Mutations in a minibinder against a Cellulomonas HIRAN domain-containing protein

The target is a HIRAN domain-containing protein from Cellulomonas, possibly represented here by a single domain. Its site comprises a helix, several strands and neighbouring loops.

Target sequence: MQALVADGFLAAEAPALQTSIVAALDVRERAVPQPLRAELHVDRGAGDRLVLSWRNVVVGFVPPDRVAALAAQLPDRKAVVVVPGVVHPSGDIWRVWVGEEPADGFPAAPEGLDTLPVPEPTIAGLPIKLLRDRDADPHA

Starting minibinder, 70 residues: GISRAEFREEALDLMERYYRRYREEGDEEAERNVYRDVLRELAREYPPREVVYFARNFPDFIRELRRRLQ

The predicted pose of the binder on its target:
């Protein structure tokens, strides 16, 4: 079932979900970052929240101010609807755009969009990736 | 609210249920399917804070699951 997104918006909490978003990318997509058309699934989360998934991985949340319009299009509490989106590079991270790709490029994240703690990139001046076993694959 | 310890136990219980089901079906990708399906189910039951905690710490969760299944 398709839903309409009249005015597109950035999914919330992408910085905290980088491991999840990157896990949904394939090797070529990680090697050559560029905007990717995405079929996003929207379903109800805890409380009044809406959860966004891509390739069966949770990649973000609908911002509170966008929840009402999109929730009105879910036929019941257990329904999942499909919306168009774009998974795209934004500075040093990936973000998820909900809606049709904007003609003038993706906007900066509005204040208050991302509220959850993100992993620290370094320990004692070294990247966290260098301190961990790089051959471990938590998702394979 | 739920404590982190309580959340961890509930997430591990859920992981174990999915893992057993996938192993009974001969699923060679059981651990990856556990991540995907448990994360989605947790997102329906818990606020974003807990969902993100599970996602960030999945290596620790899967290590503990393996230990419990021995």
């Amino acid at each position: 079932m398709q839903a309409l997104v009249a005015d597109g918006f950035l999914a919330a909490e992408a910085p905290a979900l980088q491991t999840s978003i990157v896990a949904a990318l394939d090797v070529r997509e990680r090697a050559v970052p560029q905007p990717l058309r995405a079929e996003l699934h929207v379903d109800r989360g805890a409380g009044d929240r809406l959860v966004l998934s891509w390739r069966n991985v949770v990649v973000g949340f609908v911002p509170p101010d966008r929840v009402a319009a999109l929730a009105a299009q879910l036929p019941d509490r257990k329904a999942v609807v499909v919306v168009p989106g774009v998974v795209h590079p934004s500075g040093d991270i990936w973000r998820v755009w909900v809606g049709e790709e904007p003609a003038d490029g993706f906007p900066a994240a509005p204040e208050g969009l991302d509220t959850l703690p993100v992993p620290e990139p370094t320990i004692a001046g070294l990247p966290i990736k260098l301190l961990r076993d790089r051959d471990a694959d938590p998702h394979a | 609210g739920i404590s982190r310890a309580e959340f961890r136990e509930e997430a591990l219980d859920l992981m174990e249920r999915y893992y057993r089901r996938y192993r009974e079906e001969g699923d060679e990708e059981a651990e990856r399917n556990v991540y995907r399906d448990v994360l989605r189910e947790l997102a329906r039951e818990y606020p974003p804070r807990e969902v993100v905690y599970f996602a960030r710490n999945f290596p620790d969760f899967i290590r503990e699951l393996r230990r419990r299944l021995q």

All structures are generated by computation, and the effects on binding are predicted from them rather than measured. Each design is made from the current lead, initially the starting minibinder. Residues belong to the binder unless marked as the target's.

Design 1. Relative to the starting minibinder, p.Tyr35Arg/p.Val51Leu makes the predicted interaction neither stronger nor weaker. On helix 2, Tyr35 lies against target His139, whereas Arg35 meets target Val57. On helix 3, Leu51 keeps valine's contact with target Phe61. The binder shifts, bringing Val52 onto that ring but parting Ala43 from target Val51 and Arg44 from target Asp43 and Ala46. Neither mutation is kept.

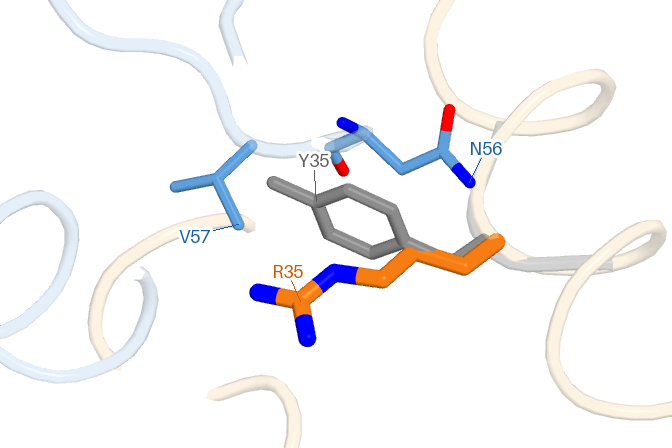
The p.Tyr35Arg site with target Asn56 and Val57, the old binder overlaid on the new pose (old side chain gray, new orange, target blue). These views use one predicted model apiece and draw its polar contacts as dashes; the text counts only contacts that most of the models share.

Design 2. The binding prediction for p.Leu39Ala/p.Val52Ile is a loss. In the current lead, Leu39 on helix 2 rests on target Val58, and Val52 on helix 3 sits among target Ala16, Leu17 and Leu116. The variant cannot be placed reliably; shrinking one hydrophobic contact or crowding the other could be responsible.

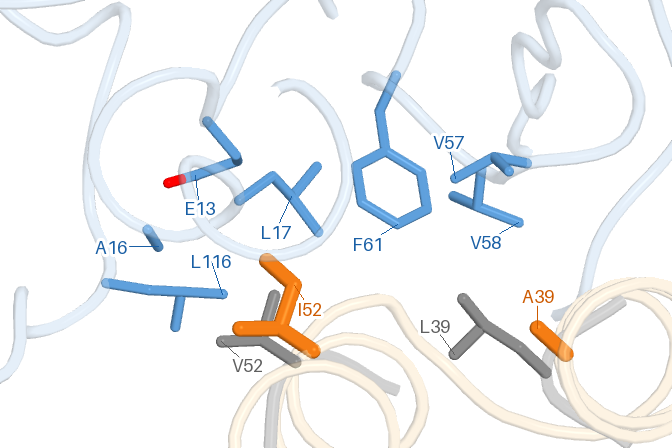
The p.Leu39Ala/p.Val52Ile sites with target Ala16, Leu17, Val58 and Leu116.

Design 3. The expected effect of p.Arg32Lys/p.Arg40Lys is that binding gets stronger. On helix 2, Arg40 only grazes the target, whereas the shorter Lys40 lies against target Asn56 and hydrogen-bonds to it. Position 32 loses its contact with target His139, and Tyr35 gains one with target Ser20. The new hydrogen bond plausibly helps, although neither mutation is tested alone. Both are carried forward.

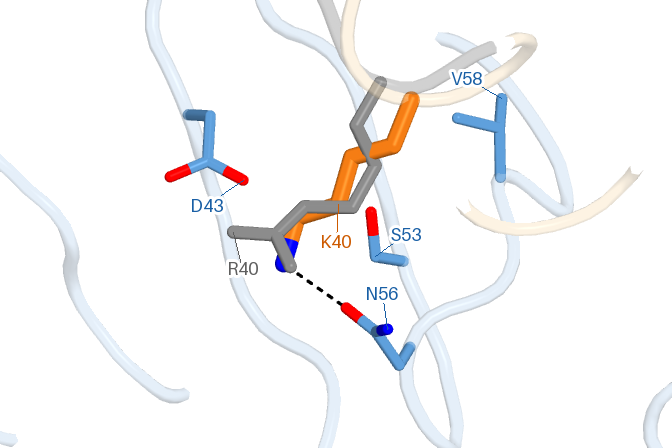
The p.Arg40Lys site with target Ser53, Asn56 and Val58.

Design 4. The p.Arg36Gln/p.Arg44Trp variant is predicted to bind more weakly than the current lead. Beforehand, on helix 2, Arg36 contacts target Asn56 and Val57, and Arg44 forms a backbone-to-backbone hydrogen bond with target Ala46. No dependable arrangement emerges for the variant, so the contacts cannot assign the loss.

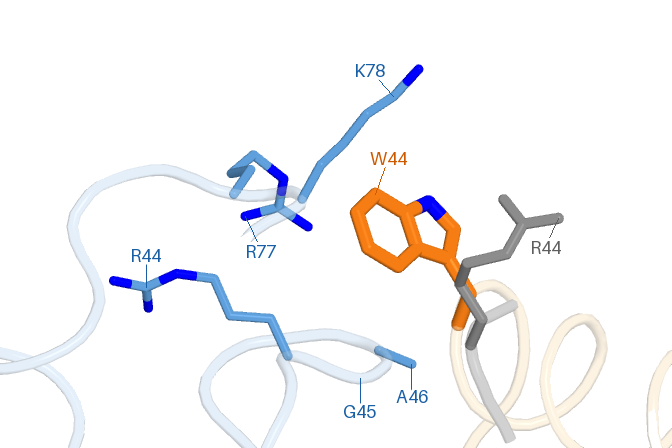
The p.Arg44Trp site with target Gly45 and Ala46.

Design 5. With p.Lys40Trp/p.Phe58His applied, predicted binding is greatly reduced. Lys40 had hydrogen-bonded to target Asn56, while Phe58 on helix 3 had no stable partner in the current lead. The new binding mode is uncertain. Replacing a flexible amine with a bulky ring may cost that bond, but His58 could also contribute.

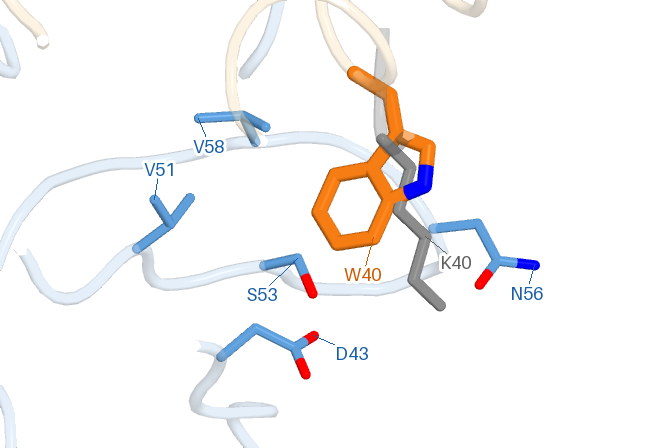
The p.Lys40Trp site with target Ser53, Asn56 and Val58.

Design 6. Relative to the current lead, p.Tyr46Leu makes the modelled interaction weaker. Tyr46, in the loop between helices 2 and 3, merely brushes target Ala46, and the variant has no reliable placement. So slight a contact does not explain the loss; the ring may instead support the loop's shape.

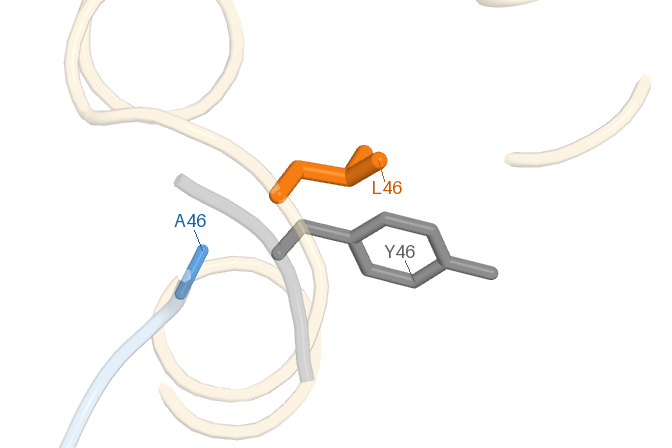
The p.Tyr46Leu site with target Ala46.

Design 7. The binding prediction for p.Val52His is a large loss. Valine fits among the nonpolar side chains of target Ala16, Leu17 and Leu116, and with histidine the complex is poorly defined. The larger, polar ring probably suits neither the space nor the chemistry of this patch.

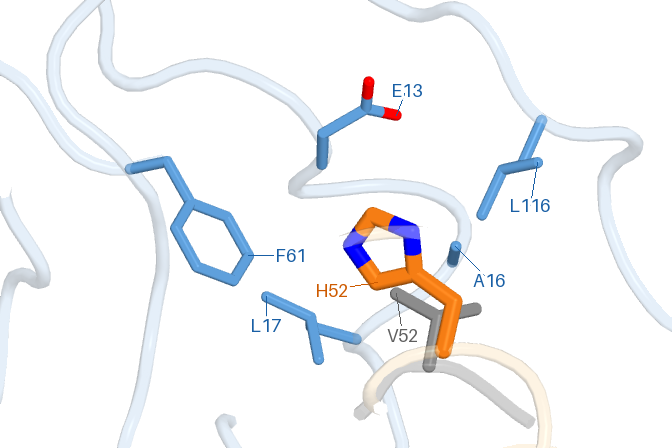
The p.Val52His site with target Ala16, Leu17 and Leu116.

Design 8. The expected effect of p.Leu39Pro/p.Arg44His is that binding gets weaker. The original residues engage target Val58 and the backbone of target Ala46, respectively, and their replacements cannot be located with confidence. Proline may both reduce hydrophobic contact and distort helix 2, though its effect is not separated from that of His44.

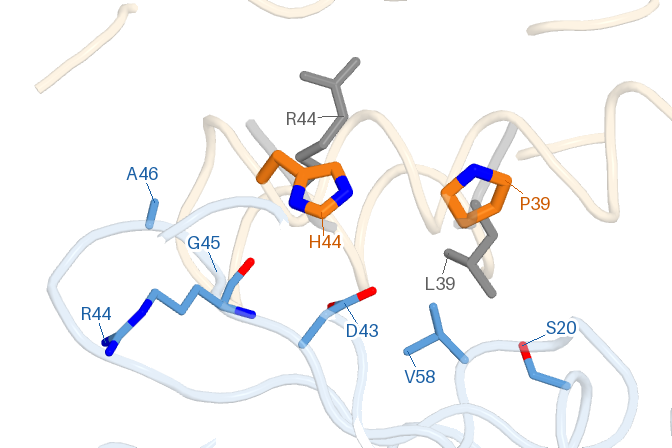
The p.Leu39Pro/p.Arg44His sites with target Ala46 and Val58.

Design 9. The p.Leu39Trp/p.Val52Phe variant is predicted to bind far more weakly than the current lead. Aromatic rings replace the aliphatic side chains that met target Val58 and target Ala16, Leu17 and Leu116, and no trustworthy pose results. Both replacements are hydrophobic, which suggests that size or shape matters at one or both positions.

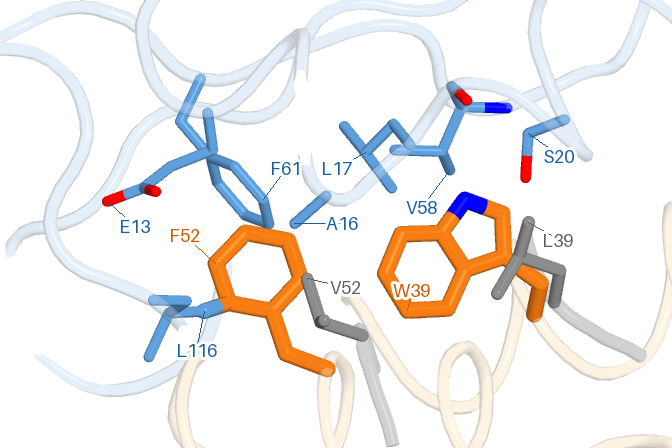
The p.Leu39Trp/p.Val52Phe sites with target Ala16, Leu17, Val58 and Leu116.

Design 10. With p.Val38Thr/p.Arg49Ser applied, predicted binding is maintained. Position 38 on helix 2 has no persistent target contact with either side chain, and position 49 on helix 3 only skims target Leu116 in both designs. Their marginal roles probably explain the tolerance. The current lead is unchanged.

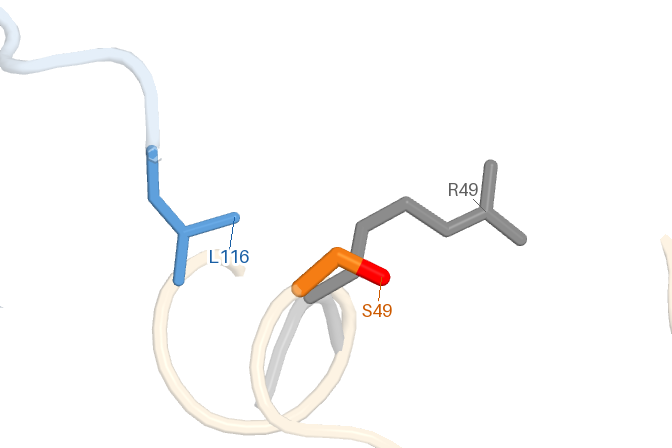
The p.Arg49Ser site with target Leu116.

Design 11. Relative to the current lead, p.Arg44Trp/p.Ala55His makes the computed interaction much weaker. Arg44 had bonded through its backbone to target Ala46, while Ala55 on helix 3 lightly touched target Leu17 and Thr19. The variant's placement is unresolved. Histidine may crowd the target helix, but Trp44, shared with design 4, is also suspect.

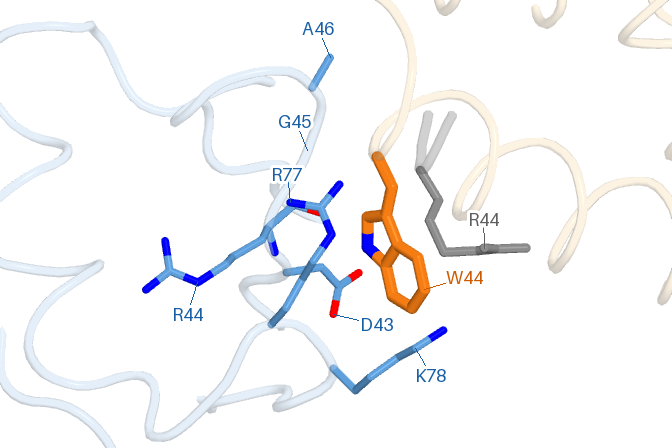
The p.Arg44Trp site with target Asp43, Gly45 and Ala46.

Design 12. The binding prediction for p.Val51Phe/p.Arg56Leu is a large loss. On helix 3 of the current lead, Val51 contacts target Phe61, while Arg56 hydrogen-bonds to the backbone of target Pro117 and lies along target Pro119. Leucine's side chain cannot donate that bond, and phenylalanine may be too large. Without a reliable complex, either explanation remains possible.

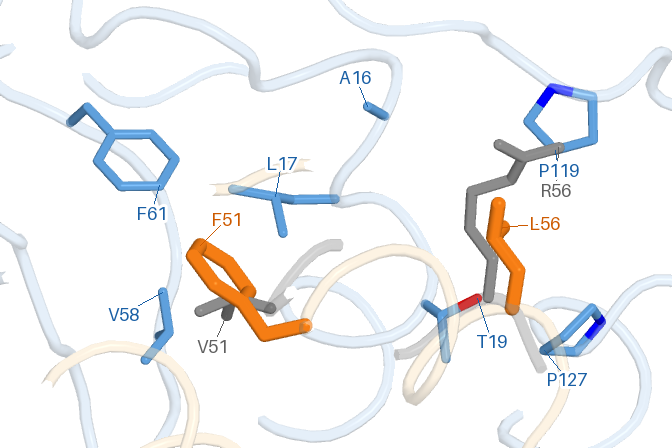
The p.Val51Phe/p.Arg56Leu sites with target Phe61 and Pro119.

Design 13. The expected effect of p.Lys32Thr/p.Ala43Asp is that binding gets much weaker. On helix 2, Lys32 had no lasting contact, whereas Ala43 sat against target Val51. The new geometry is uncertain, but forcing a carboxylate onto a nonpolar surface is a plausible cause. The paired mutations prevent a firm attribution.

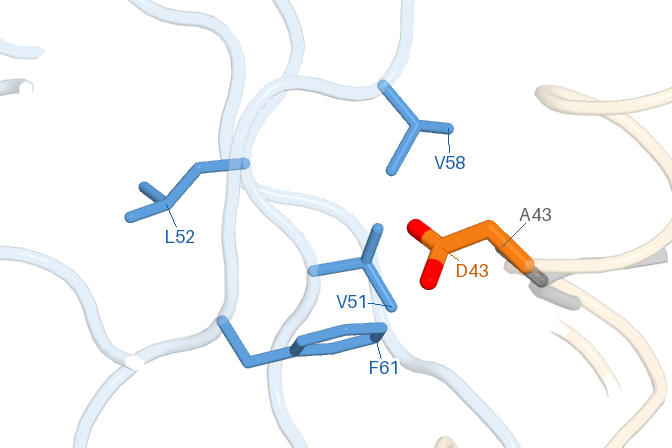
The p.Ala43Asp site, overlaid on the earlier pose, with target Val51, Val58 and Phe61.

Design 14. The p.Arg36Trp variant is predicted to show weaker binding than the current lead. Arginine lay against target Asn56 and Val57, and tryptophan leaves the binder without a well-defined position. A rigid, bulky ring may be harder to accommodate here than a flexible polar chain.

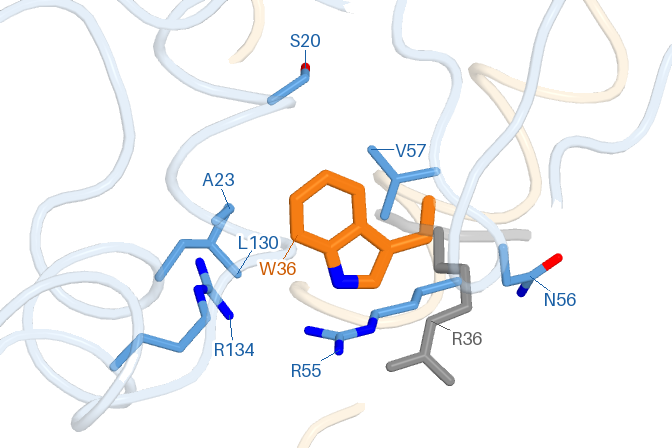
The p.Arg36Trp site with target Ala23, Asn56 and Val57.

Design 15. With p.Arg36Gln applied, predicted binding is greatly enhanced. Gln36 gives up arginine's contacts with target Asn56 and Val57 and only grazes target Ala23. Elsewhere, Leu39 gains target Leu17, Ala43 gains target Phe61, Val52 trades target Leu17 for target Glu13, and Arg56 leaves target Pro119. The smaller side chain may let helix 2 settle better onto the hydrophobic surface. This design becomes the current lead, and it implicates Trp44 in the loss in design 4.

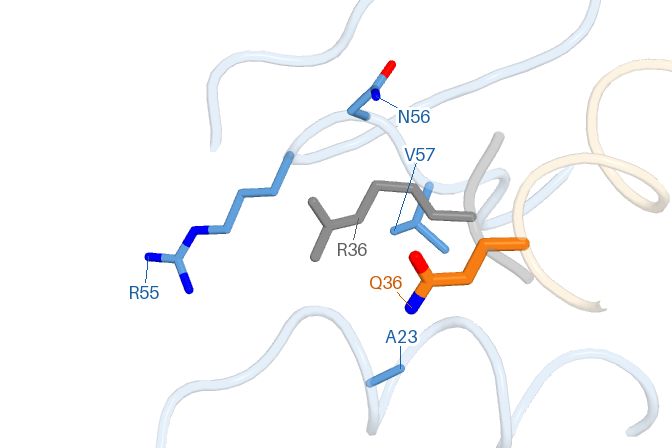
The p.Arg36Gln site with target Ala23, Asn56 and Val57.

Design 16. Relative to the current lead, p.Gln36Arg/p.Pro47Glu makes the predicted interaction stronger. In the loop, Pro47 scarcely reached target Ala46, whereas Glu47 forms a salt bridge with target Arg49. Position 36 exchanges a faint contact with target Ala23 for one with target Asn56. Because arginine previously fared worse than glutamine there, the charge pair is the likelier source of the gain. Both mutations are carried forward.

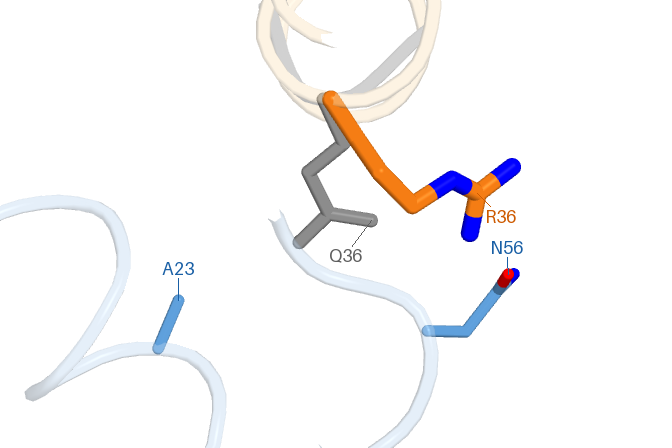
The p.Gln36Arg site with target Ala23 and Asn56.

Design 17. The binding prediction for p.Tyr35Met/p.Ala55Glu is a large loss. Tyr35 rested on target Thr19 and Ser20 and hydrogen-bonded to the latter; Met35 hardly reaches either. Glu55 now hydrogen-bonds to both and presses against target Leu17. Meanwhile, Leu39 loses target Leu17, Ala43 loses target Phe61, and Val52 returns from target Glu13 to target Leu17. The new bonds apparently fail to offset the lost packing and the possible cost of burying a charge, though neither mutation is isolated.

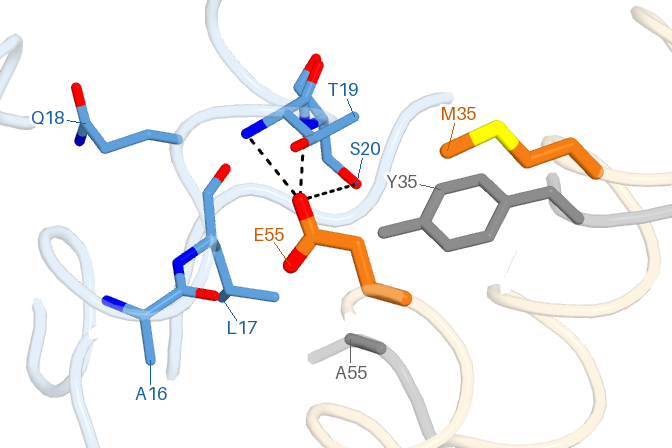
The p.Tyr35Met/p.Ala55Glu sites with target Leu17, Thr19 and Ser20.

Design 18. The expected effect of p.Glu47Lys is that binding gets much weaker. The salt bridge with target Arg49 disappears, and Lys47 only brushes target Ala46. Ala43 also loses target Phe61, Val52 loses target Thr115, and Arg56 loses its hydrogen bond to the backbone of target Pro15. This single charge reversal supports a preference for an acidic residue opposite the target's arginine.

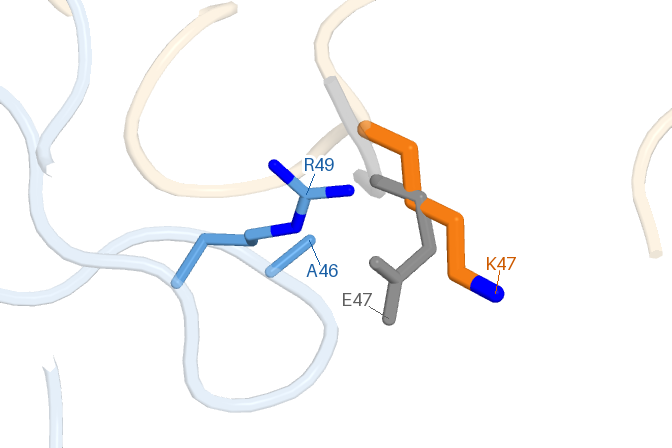
The p.Glu47Lys site with target Ala46 and Arg49.

Design 16 is the best overall, with a confidently modelled interface and far stronger predicted binding than the start. Its net mutations are p.Arg32Lys/p.Arg40Lys/p.Pro47Glu.

Final sequence: GISRAEFREEALDLMERYYRRYREEGDEEAEKNVYRDVLKELAREYEPREVVYFARNFPDFIRELRRRLQ

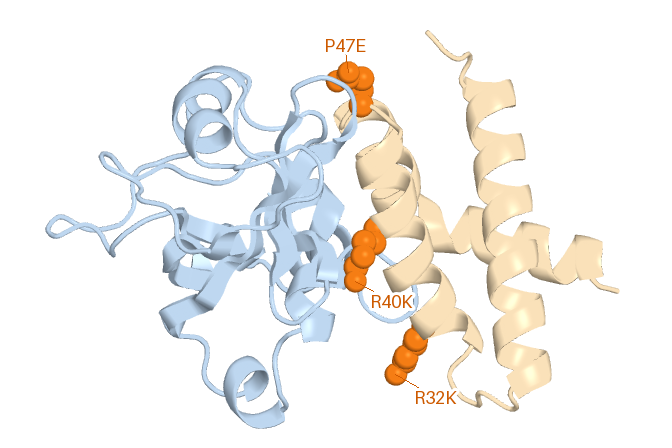
The final complex, with the target pale blue, the binder pale orange and side chains that differ from the start as orange spheres.

The predictions favor a centre of compact nonpolar side chains: Leu39 on target Leu17 and Val58, Ala43 on target Val51 and Phe61, the binder's Pro48 and Val51 on target Phe61, and Val52 on target Ala16 and Leu116. Around it they favor matched polar groups, most clearly an acidic residue at position 47 facing target Arg49. Hydrogen bonds also join Lys40 to target Asn56, Tyr35 to target Ser20, Arg56 to the backbone of target Pro15 and Pro117, and the Arg44 backbone to target Ala46. Glutamine is preferred at position 36 when tested alone, but is untried alongside Glu47.

The predictions disfavor histidine at 52, lysine at 47, leucine at 46 and tryptophan at 36 or 44. Less certainly, since the evidence comes from paired mutations, they argue against charge at 43, larger residues at 55, aromatic bulk at 40, 51 or 52, and replacing Tyr35, Leu39 or Arg56.